A valine closes the target sequence, at the tip of a strand where hydrophobic side chains sit among glutamates. The target is a SiaC family regulatory phosphoprotein domain-containing protein from Bacteroidota, and the binder is a 124-residue nanobody.

Target sequence: MEKHVIQEELKNCPGIVYYPDTNQLELVGRSIPENPELIFRRLDEWITLHFEKNKALNINIQLEYINSGSSKYLYEILKRLTGFGRSGNDVKMKWLYEEDDEAMLELGEHYRDTAGIPLQIEMIV

Starting nanobody: DVQLVESGGGLVQPGGSLRLSCAASGFTFSSYTIGWFRQAPGKEREFIGAISSKNGKPYYAVSEKGRFTISRDNSKNTLYLQMNSLRPEDTAVYYCAAGRALRVDGTSLDRVYWGQGTLVTVSS

The two are predicted to dock like this:
Amino acid sequence: MEKHVIQEELKNCPGIVYYPDTNQLELVGRSIPENPELIFRRLDEWITLHFEKNKALNINIQLEYINSGSSKYLYEILKRLTGFGRSGNDVKMKWLYEEDDEAMLELGEHYRDTAGIPLQIEMIV
Amino acid sequence: DVQLVESGGGLVQPGGSLRLSCAASGFTFSSYTIGWFRQAPGKEREFIGAISSKNGKPYYAVSEKGRFTISRDNSKNTLYLQMNSLRPEDTAVYYCAAGRALRVDGTSLDRVYWGQGTLVTVSS
């Protein structure tokens, strides 16, 4: 099945792509867009539609960088996904950080520890 | 089409050395993180080390630090694994892998390309 591109990866905009064959949503790259609301609203709408027909989702978050504007919206997305998981859906969330990226590791830990978001935090190279 | 082909495996005595090669084709070699994994009989595949596409810096699993050296030759599209002071516990099928990123804890990521593997046996 063909992948679904929610957001094209650009220098300052994260790539957001859904892969139906593995039921995998991926956020990759850098998130410092001029209008983060637009990008994350599209993602939020997709999530709504996805769970109308599906009871599971795997999400990998592999961001090289994220600014405070974007991180606010990402936090709300992750809280919403947590809610779906608590409602009986099979939601698995991975936070993938590069081995020397202390800031990204700490952000993932902050989301997990502050809001109870069930992130599996894993090092990548 | 992406291809990774490992070679250089074989039988070696404990304390010996061996150099593995991974010939890559079908992609821009310098744009991928490329690394080595191994799988011993009855065990899960385990990360050995990789060279990052972003900074060209090698990263090694803690357990392998000091005995194994990973290098890449972009002119030959080839990744190397130099293994020294080999032990019977190093007996495994050794795999080359390439992706945007590689997981350190041995669980695979999606969109990672794998070679067929080359067998290394460390035995008297």

Every structure here is predicted, and every verdict on binding is computed from those structures rather than measured. Numbering is sequential along each chain, without an antibody scheme.

That valine, Val125, initially rests against binder Thr33 in CDR1 and Ala50 and Tyr59 in CDR2, while CDR3 reaches over the neighbouring target strands. Each round mutates the reference, meaning the best binder so far, and is judged against it.

Round 1 combines three CDR3 mutations: p.Ala101Ser, p.Ser108Gly and p.Asp110Gly. Ala101 lies against target Ile124, Ser108 has no lasting contact, and Asp110 sits near the like charge of target Glu26. The change is predicted to hurt binding badly. The variant cannot be placed reliably on the target, and this round alone singles out no mutation.

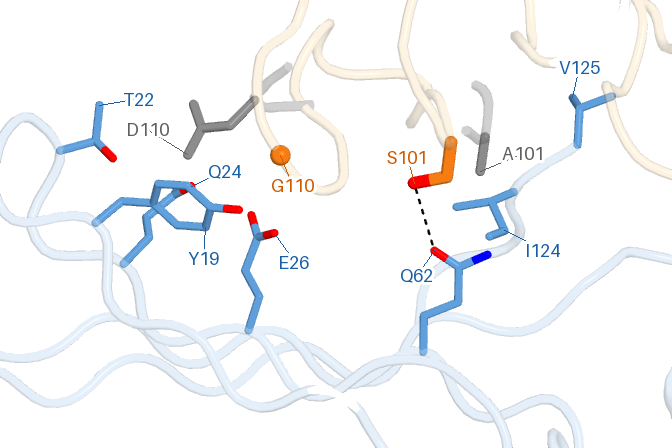
The p.Ala101Ser and p.Asp110Gly sites, with old side chains gray, new ones orange, and target residues including Glu26, Gln62 and Ile124 blue. Each close-up shows one of several predicted models, with close polar atoms joined by dashes; the discussion ignores those that don't recur across predictions.

Round 2 brings p.Asn55Asp in CDR2 together with p.Leu102Phe and p.Arg103Leu in CDR3. Asn55 has no regular partner, Leu102 forms a main-chain hydrogen bond with target Val125, and Arg103 grazes target Met123 and Ile124. For this variant, predicted affinity falls far below the reference. No dependable complex emerges, so contacts cannot apportion the loss.

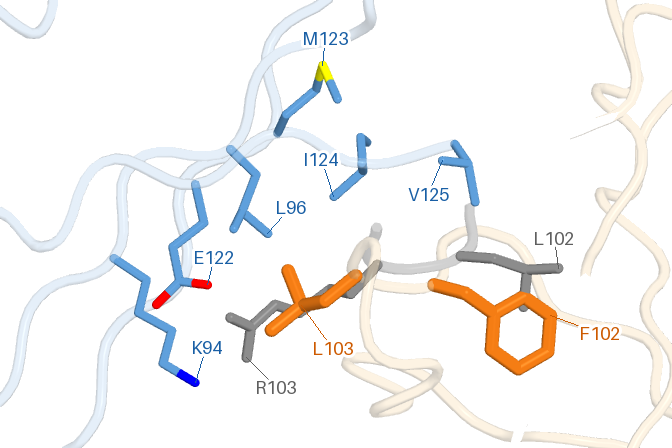
The p.Arg103Leu and p.Leu102Phe sites beside target Leu96 and Glu122 through Val125.

Round 3 isolates p.Asp110Gly, removing the acid near target Glu26. Swapping in glycine is expected to leave a much weaker binder, with no settled position on the target. Added loop flexibility may outweigh any relief of repulsion, at least in this starting CDR3.

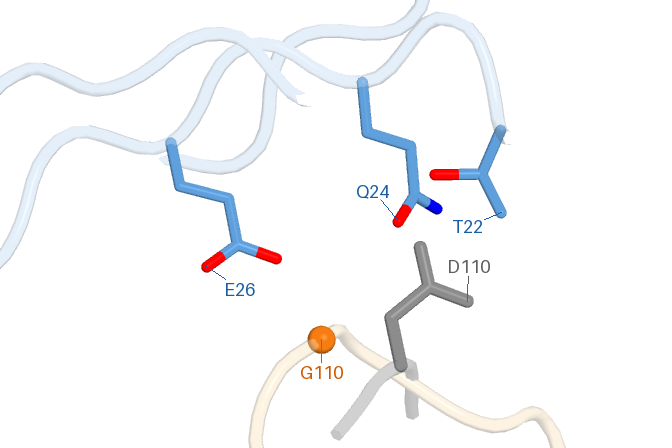
The p.Asp110Gly site with target Thr22, Gln24 and Glu26.

Round 4 isolates p.Ala101Ser, at the methyl group that meets target Ile124. What it produces is far weaker predicted binding, without a trustworthy geometry. A hydroxyl may be costly to bury in the interface as it stands. Two of the round 1 mutations are thus each damaging alone.

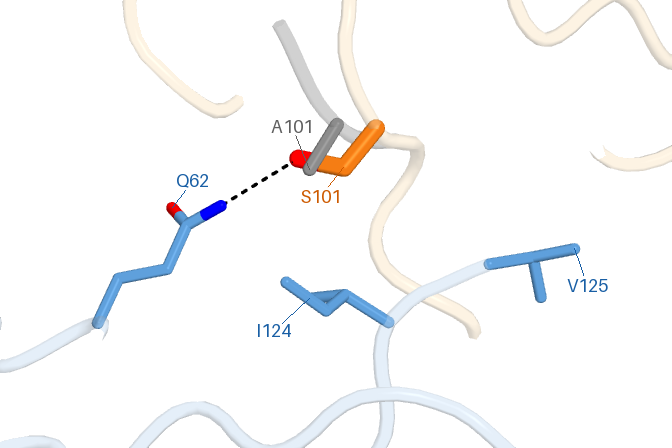
The p.Ala101Ser site with target Gln62, Ile124 and Val125.

Round 5 makes p.Ser52Arg in CDR2, where serine brushes target Val125. The computed annotation is affinity-neutral. Arginine forms salt bridges to target Glu98, Glu99 and Asp100, and both it and binder Phe47 press against Val125. The cost of desolvating and ordering these charges may cancel their attraction. The mutation is not kept.

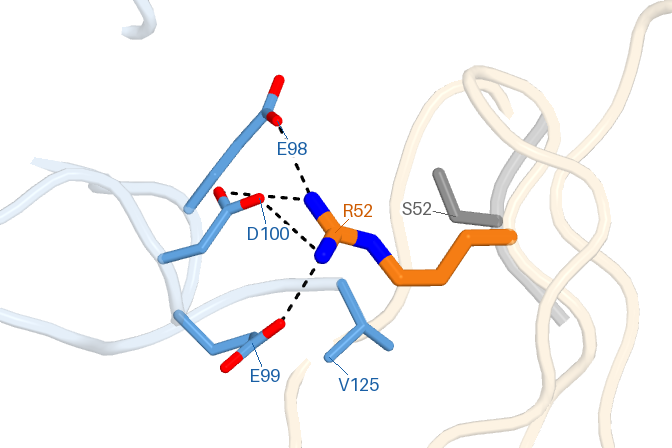
The p.Ser52Arg site with target Glu98, Glu99, Asp100 and Val125.

Round 6 tests p.Leu102Val, at the residue whose backbone pairs with target Val125. The variant is predicted to be far less able to bind, and its placement is uncertain. Valine can make the same hydrogen bond in principle, so leucine's shape may support the loop conformation, a reading compatible with the phenylalanine variant of round 2.

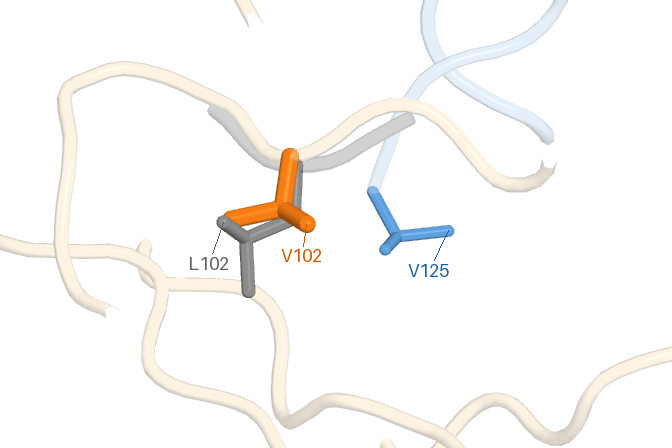
The p.Leu102Val site beside target Val125.

Round 7 applies p.Tyr59His to the ring lying against target Glu99, Met123 and Val125. The change severely hurts modelled binding and leaves no credible arrangement to inspect. Histidine, smaller and more polar, probably covers this patch less well. The starting design remains the reference.

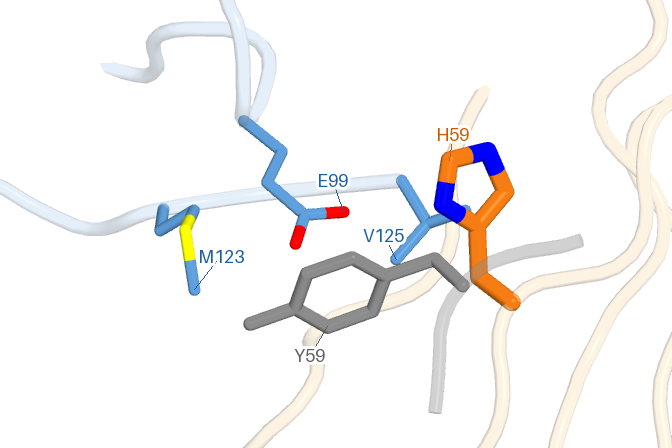
The p.Tyr59His site with target Glu99, Met123 and Val125.

Round 8 joins p.Arg103Ile, p.Thr107Gly and p.Arg111Ser in CDR3. Arg103 only skims target Met123 and Ile124, Thr107 makes no persistent contact, and Arg111 leans on target Tyr19 while forming a salt bridge with Glu26. For this variant, predicted affinity rises, and it becomes the reference.

Ile103 nestles against target Leu96 and Ile124, Gly107 grazes target Lys94, and Ser111 makes hydrogen bonds to target Glu26, including through the backbone. Binder Phe47, Leu109 and Asp110 also settle against target Val125, Asn60 and Tyr19, respectively. A hydrophobic residue at 103 plausibly suits its hydrophobic neighbours, but the gain belongs to the three mutations together.

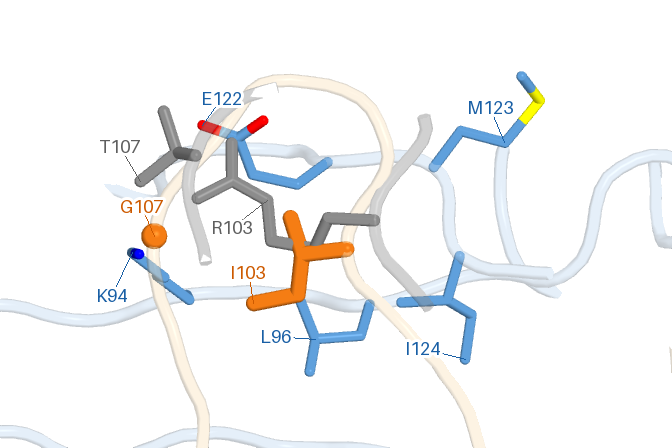
The p.Arg103Ile and p.Thr107Gly sites near target Lys94, Leu96 and Ile124.

Round 9 makes p.Arg100Lys in CDR3. In the reference, the arginine bridges target Glu9 and Glu64 and lies over Val28. Swapping in lysine is expected to leave a far weaker binder, and no convincing complex results. Since charge is conserved, the reach and multiple hydrogen-bond donors of arginine probably matter.

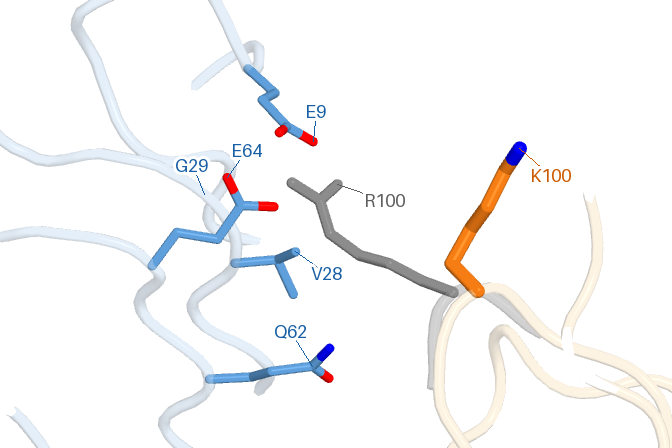
The p.Arg100Lys site with target Glu9, Val28 and Glu64.

Round 10 introduces p.Asp105Ser, at a CDR3 carboxylate close to that of target Glu122. What it produces is tighter predicted binding, and it is carried forward. Ser105 hydrogen-bonds to Glu122, which binder Ile103 now also touches, although binder Tyr59 loses contact with target Met123. Replacing a repulsion with a compatible polar contact is the likely benefit.

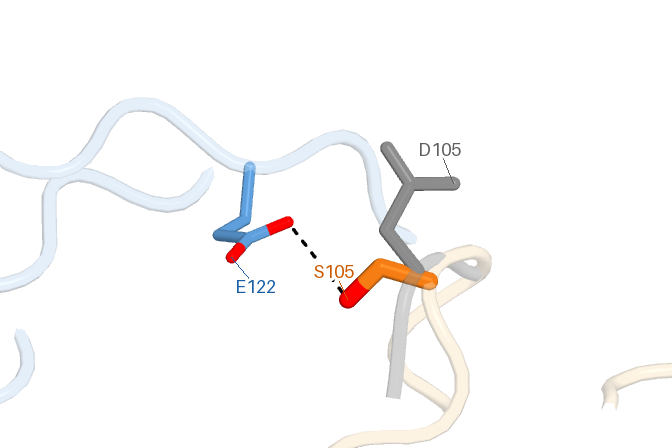
The p.Asp105Ser site beside target Glu122.

Round 11 tries p.Ser105Gly, deleting the hydroxyl bonded to target Glu122. The prediction labels it affinity-neutral, and serine stays. Glycine makes only glancing contact with target Glu122 and Met123, while binder Tyr59 regains Met123 and binder Leu109 and Ser111 add contacts to target Glu26. Losing the negative charge therefore seems more important than gaining the hydrogen bond, though these other contacts may compensate.

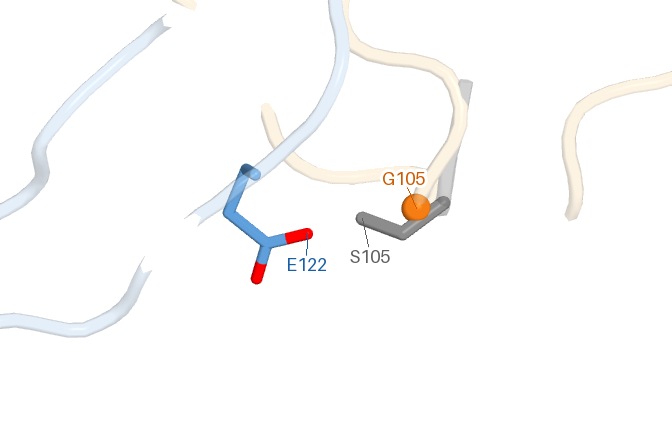
The p.Ser105Gly site beside target Glu122.

Round 12 makes p.Ile103Ala, shortening the side chain that covers target Leu96, Glu122 and Ile124. The variant is expected to be less able to bind. Alanine scarcely reaches target Met123 and Ile124. Binder Phe47 and Val104 lose their packing against target Val125, and binder Leu109 leaves target Asn60. Binder Tyr59 recovers Met123, but binder Asp110 again approaches the charge of target Glu26. Hydrophobic bulk at 103 appears to help seat the whole loop.

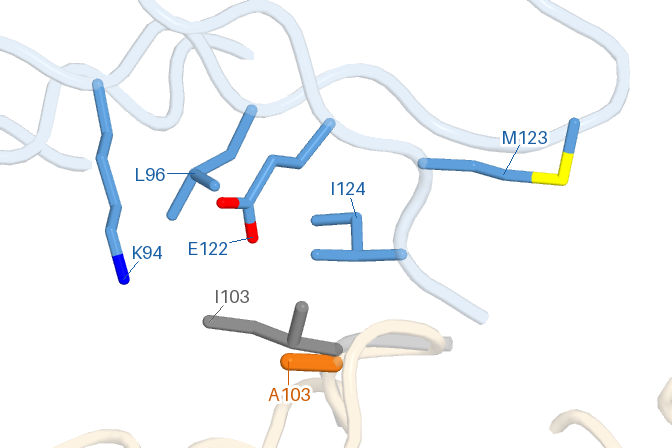
The p.Ile103Ala site with target Leu96, Glu122 and Ile124.

Round 13 tests p.Leu109Ser, where leucine rests on target Asn60 and Leu96. The change hurts predicted binding and is discarded. Serine finds a hydrogen bond to target Glu26, which apparently does not repay the lost packing across the strands.

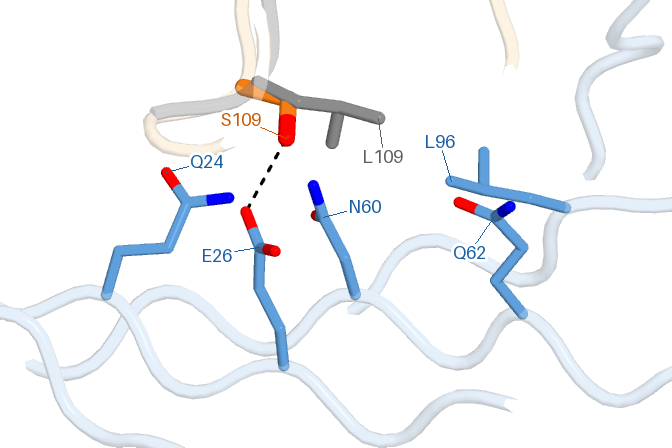
The p.Leu109Ser site with target Glu26, Asn60 and Leu96.

Round 14 introduces p.Asp110Ala. The aspartate now lies against target Tyr19, Thr22 and Gln24, hydrogen-bonds to Thr22, and has backbone hydrogen bonds to Gln24 and Glu26. Computed affinity rises, making this variant the reference. Alanine keeps those backbone bonds and the packing against Tyr19 and Gln24, and binder Ser111 gains a backbone bond to Glu26. It probably removes an unfavorable charge without loosening the chain as glycine may have in round 3, though the surrounding loop has also changed since then.

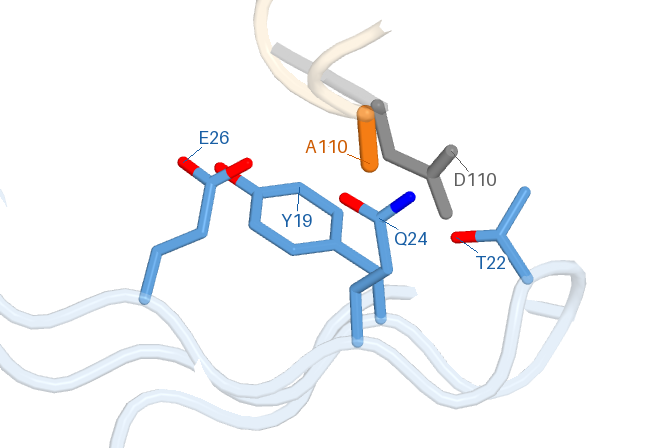
The p.Asp110Ala site with target Tyr19, Thr22, Gln24 and Glu26.

Round 15 combines p.Ile34Val, p.Ala101Ser and p.Ala110Gly. Ile34 in CDR1 has no sustained target contact, Ala101 meets target Ile124, and Ala110 touches target Tyr19 and Gln24 alongside its backbone bonds. Swapping in all three is predicted to leave about as good a binder, so the reference stands.

Ser101 retains Ile124 and hydrogen-bonds to target Gln62, while Gly110 keeps the backbone bonds to target Gln24 and Glu26. Binder residues 108, 109 and 111 gain contacts, whereas binder Tyr59 and Ile103 part from target Glu99 and Ile124. Serine at 101 and glycine at 110, each damaging in the starting design, are tolerated in this combination, perhaps because the loop is better anchored.

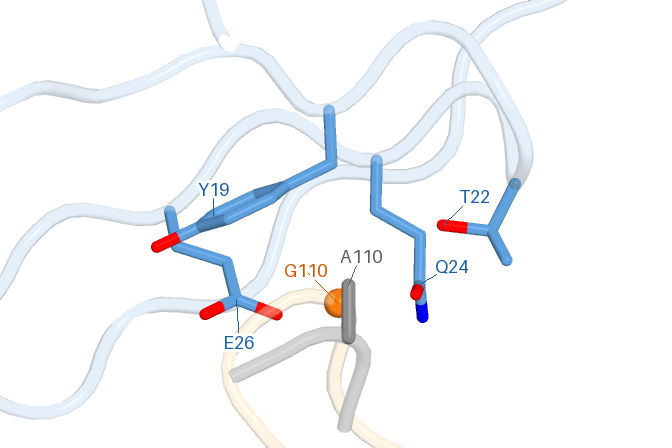
The p.Ala110Gly site with target Tyr19, Thr22, Gln24 and Glu26.

Round 16 again uses p.Ile34Val and p.Ala110Gly, now with p.Ser108Gly, at a serine lightly touching target Gln24. What this set produces is much weaker modelled binding. Gly108 makes a backbone bond to Gln24, but Gly110 keeps only its bond to target Glu26. Binder Arg100 loses target Glu64, and binder Val104 loses packing with target Ile124 and Val125, despite added CDR2 contacts. Glycines at 107, 108 and 110 may together make the loop too mobile. Because position 101 also differs from round 15, p.Ser108Gly cannot take sole blame.

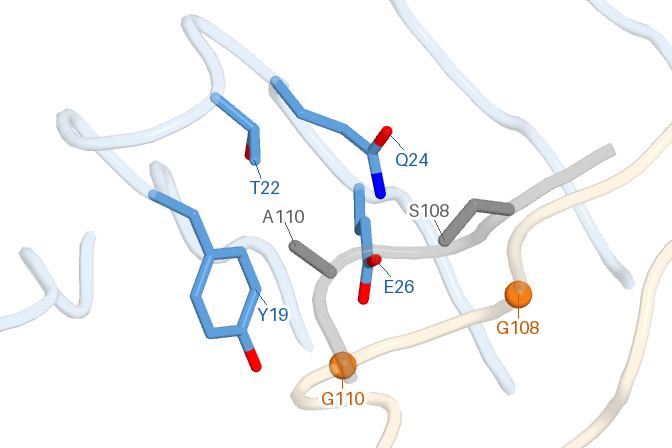
The p.Ala110Gly and p.Ser108Gly sites near target Tyr19, Gln24 and Glu26.

Round 17 makes p.Ala110Pro, at the alanine packed against target Tyr19 and Gln24 and backbone-bonded to Gln24 and Glu26. The computed annotation is affinity-neutral, and alanine stays. Proline lies against all three target residues, but the backbone bonds at binder positions 110 and 111 disappear, as does some packing by binder Ile103 and Val104. The ring's rigidity and contact surface may offset those losses.

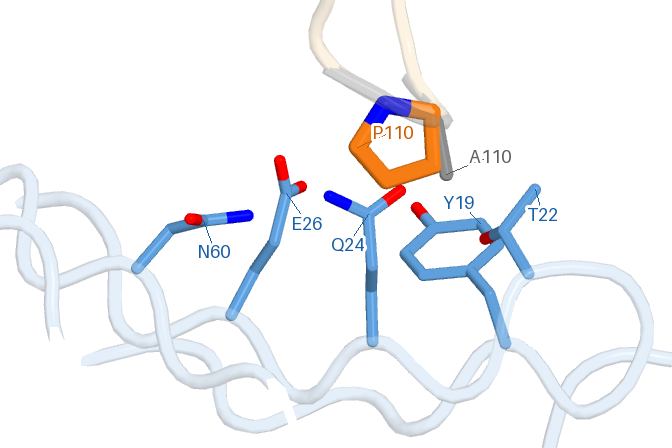
The p.Ala110Pro site with target Tyr19, Gln24 and Glu26.

The best design overall is that of round 14, carrying p.Arg103Ile, p.Asp105Ser, p.Thr107Gly, p.Asp110Ala and p.Arg111Ser. It is predicted to bind far better than the starting nanobody, with a confidently modelled interface.

Final nanobody: DVQLVESGGGLVQPGGSLRLSCAASGFTFSSYTIGWFRQAPGKEREFIGAISSKNGKPYYAVSEKGRFTISRDNSKNTLYLQMNSLRPEDTAVYYCAAGRALIVSGGSLASVYWGQGTLVTVSS

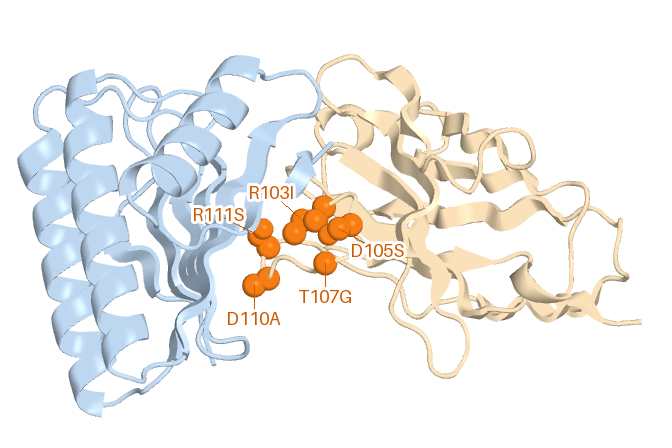
The whole final complex, with the target pale blue, the binder pale orange, and side chains that differ from the start as orange spheres.

The predictions favor a binder whose CDR3 pairs backbone to backbone with the end of the target, through Leu102 to target Val125 and Val104 to target Met123. Binder Thr33, framework Phe47 and Tyr59 surround the terminal valine, and Ala101 meets target Ile124. Substantial hydrophobic side chains at binder positions 103 and 109 cover the patch around target Leu96. Binder Arg100 engages target Glu9 and Glu64, while binder Lys54, never varied, pairs with target Glu98. Near target Glu122 and Glu26, compact uncharged residues are favored: serine or glycine at 105, alanine or proline at 110, and serine at 111, the last tested only in combination.

The predictions disfavor aspartate at 105 or 110, small residues at 103 or 109, several glycines across 107 to 110, and even the modest replacements tried for Tyr59, Arg100 and Leu102. Extra salt bridges from position 52 bring no computed gain, and serine at 101 or glycine at 110 is a risk that depends on the rest of the loop.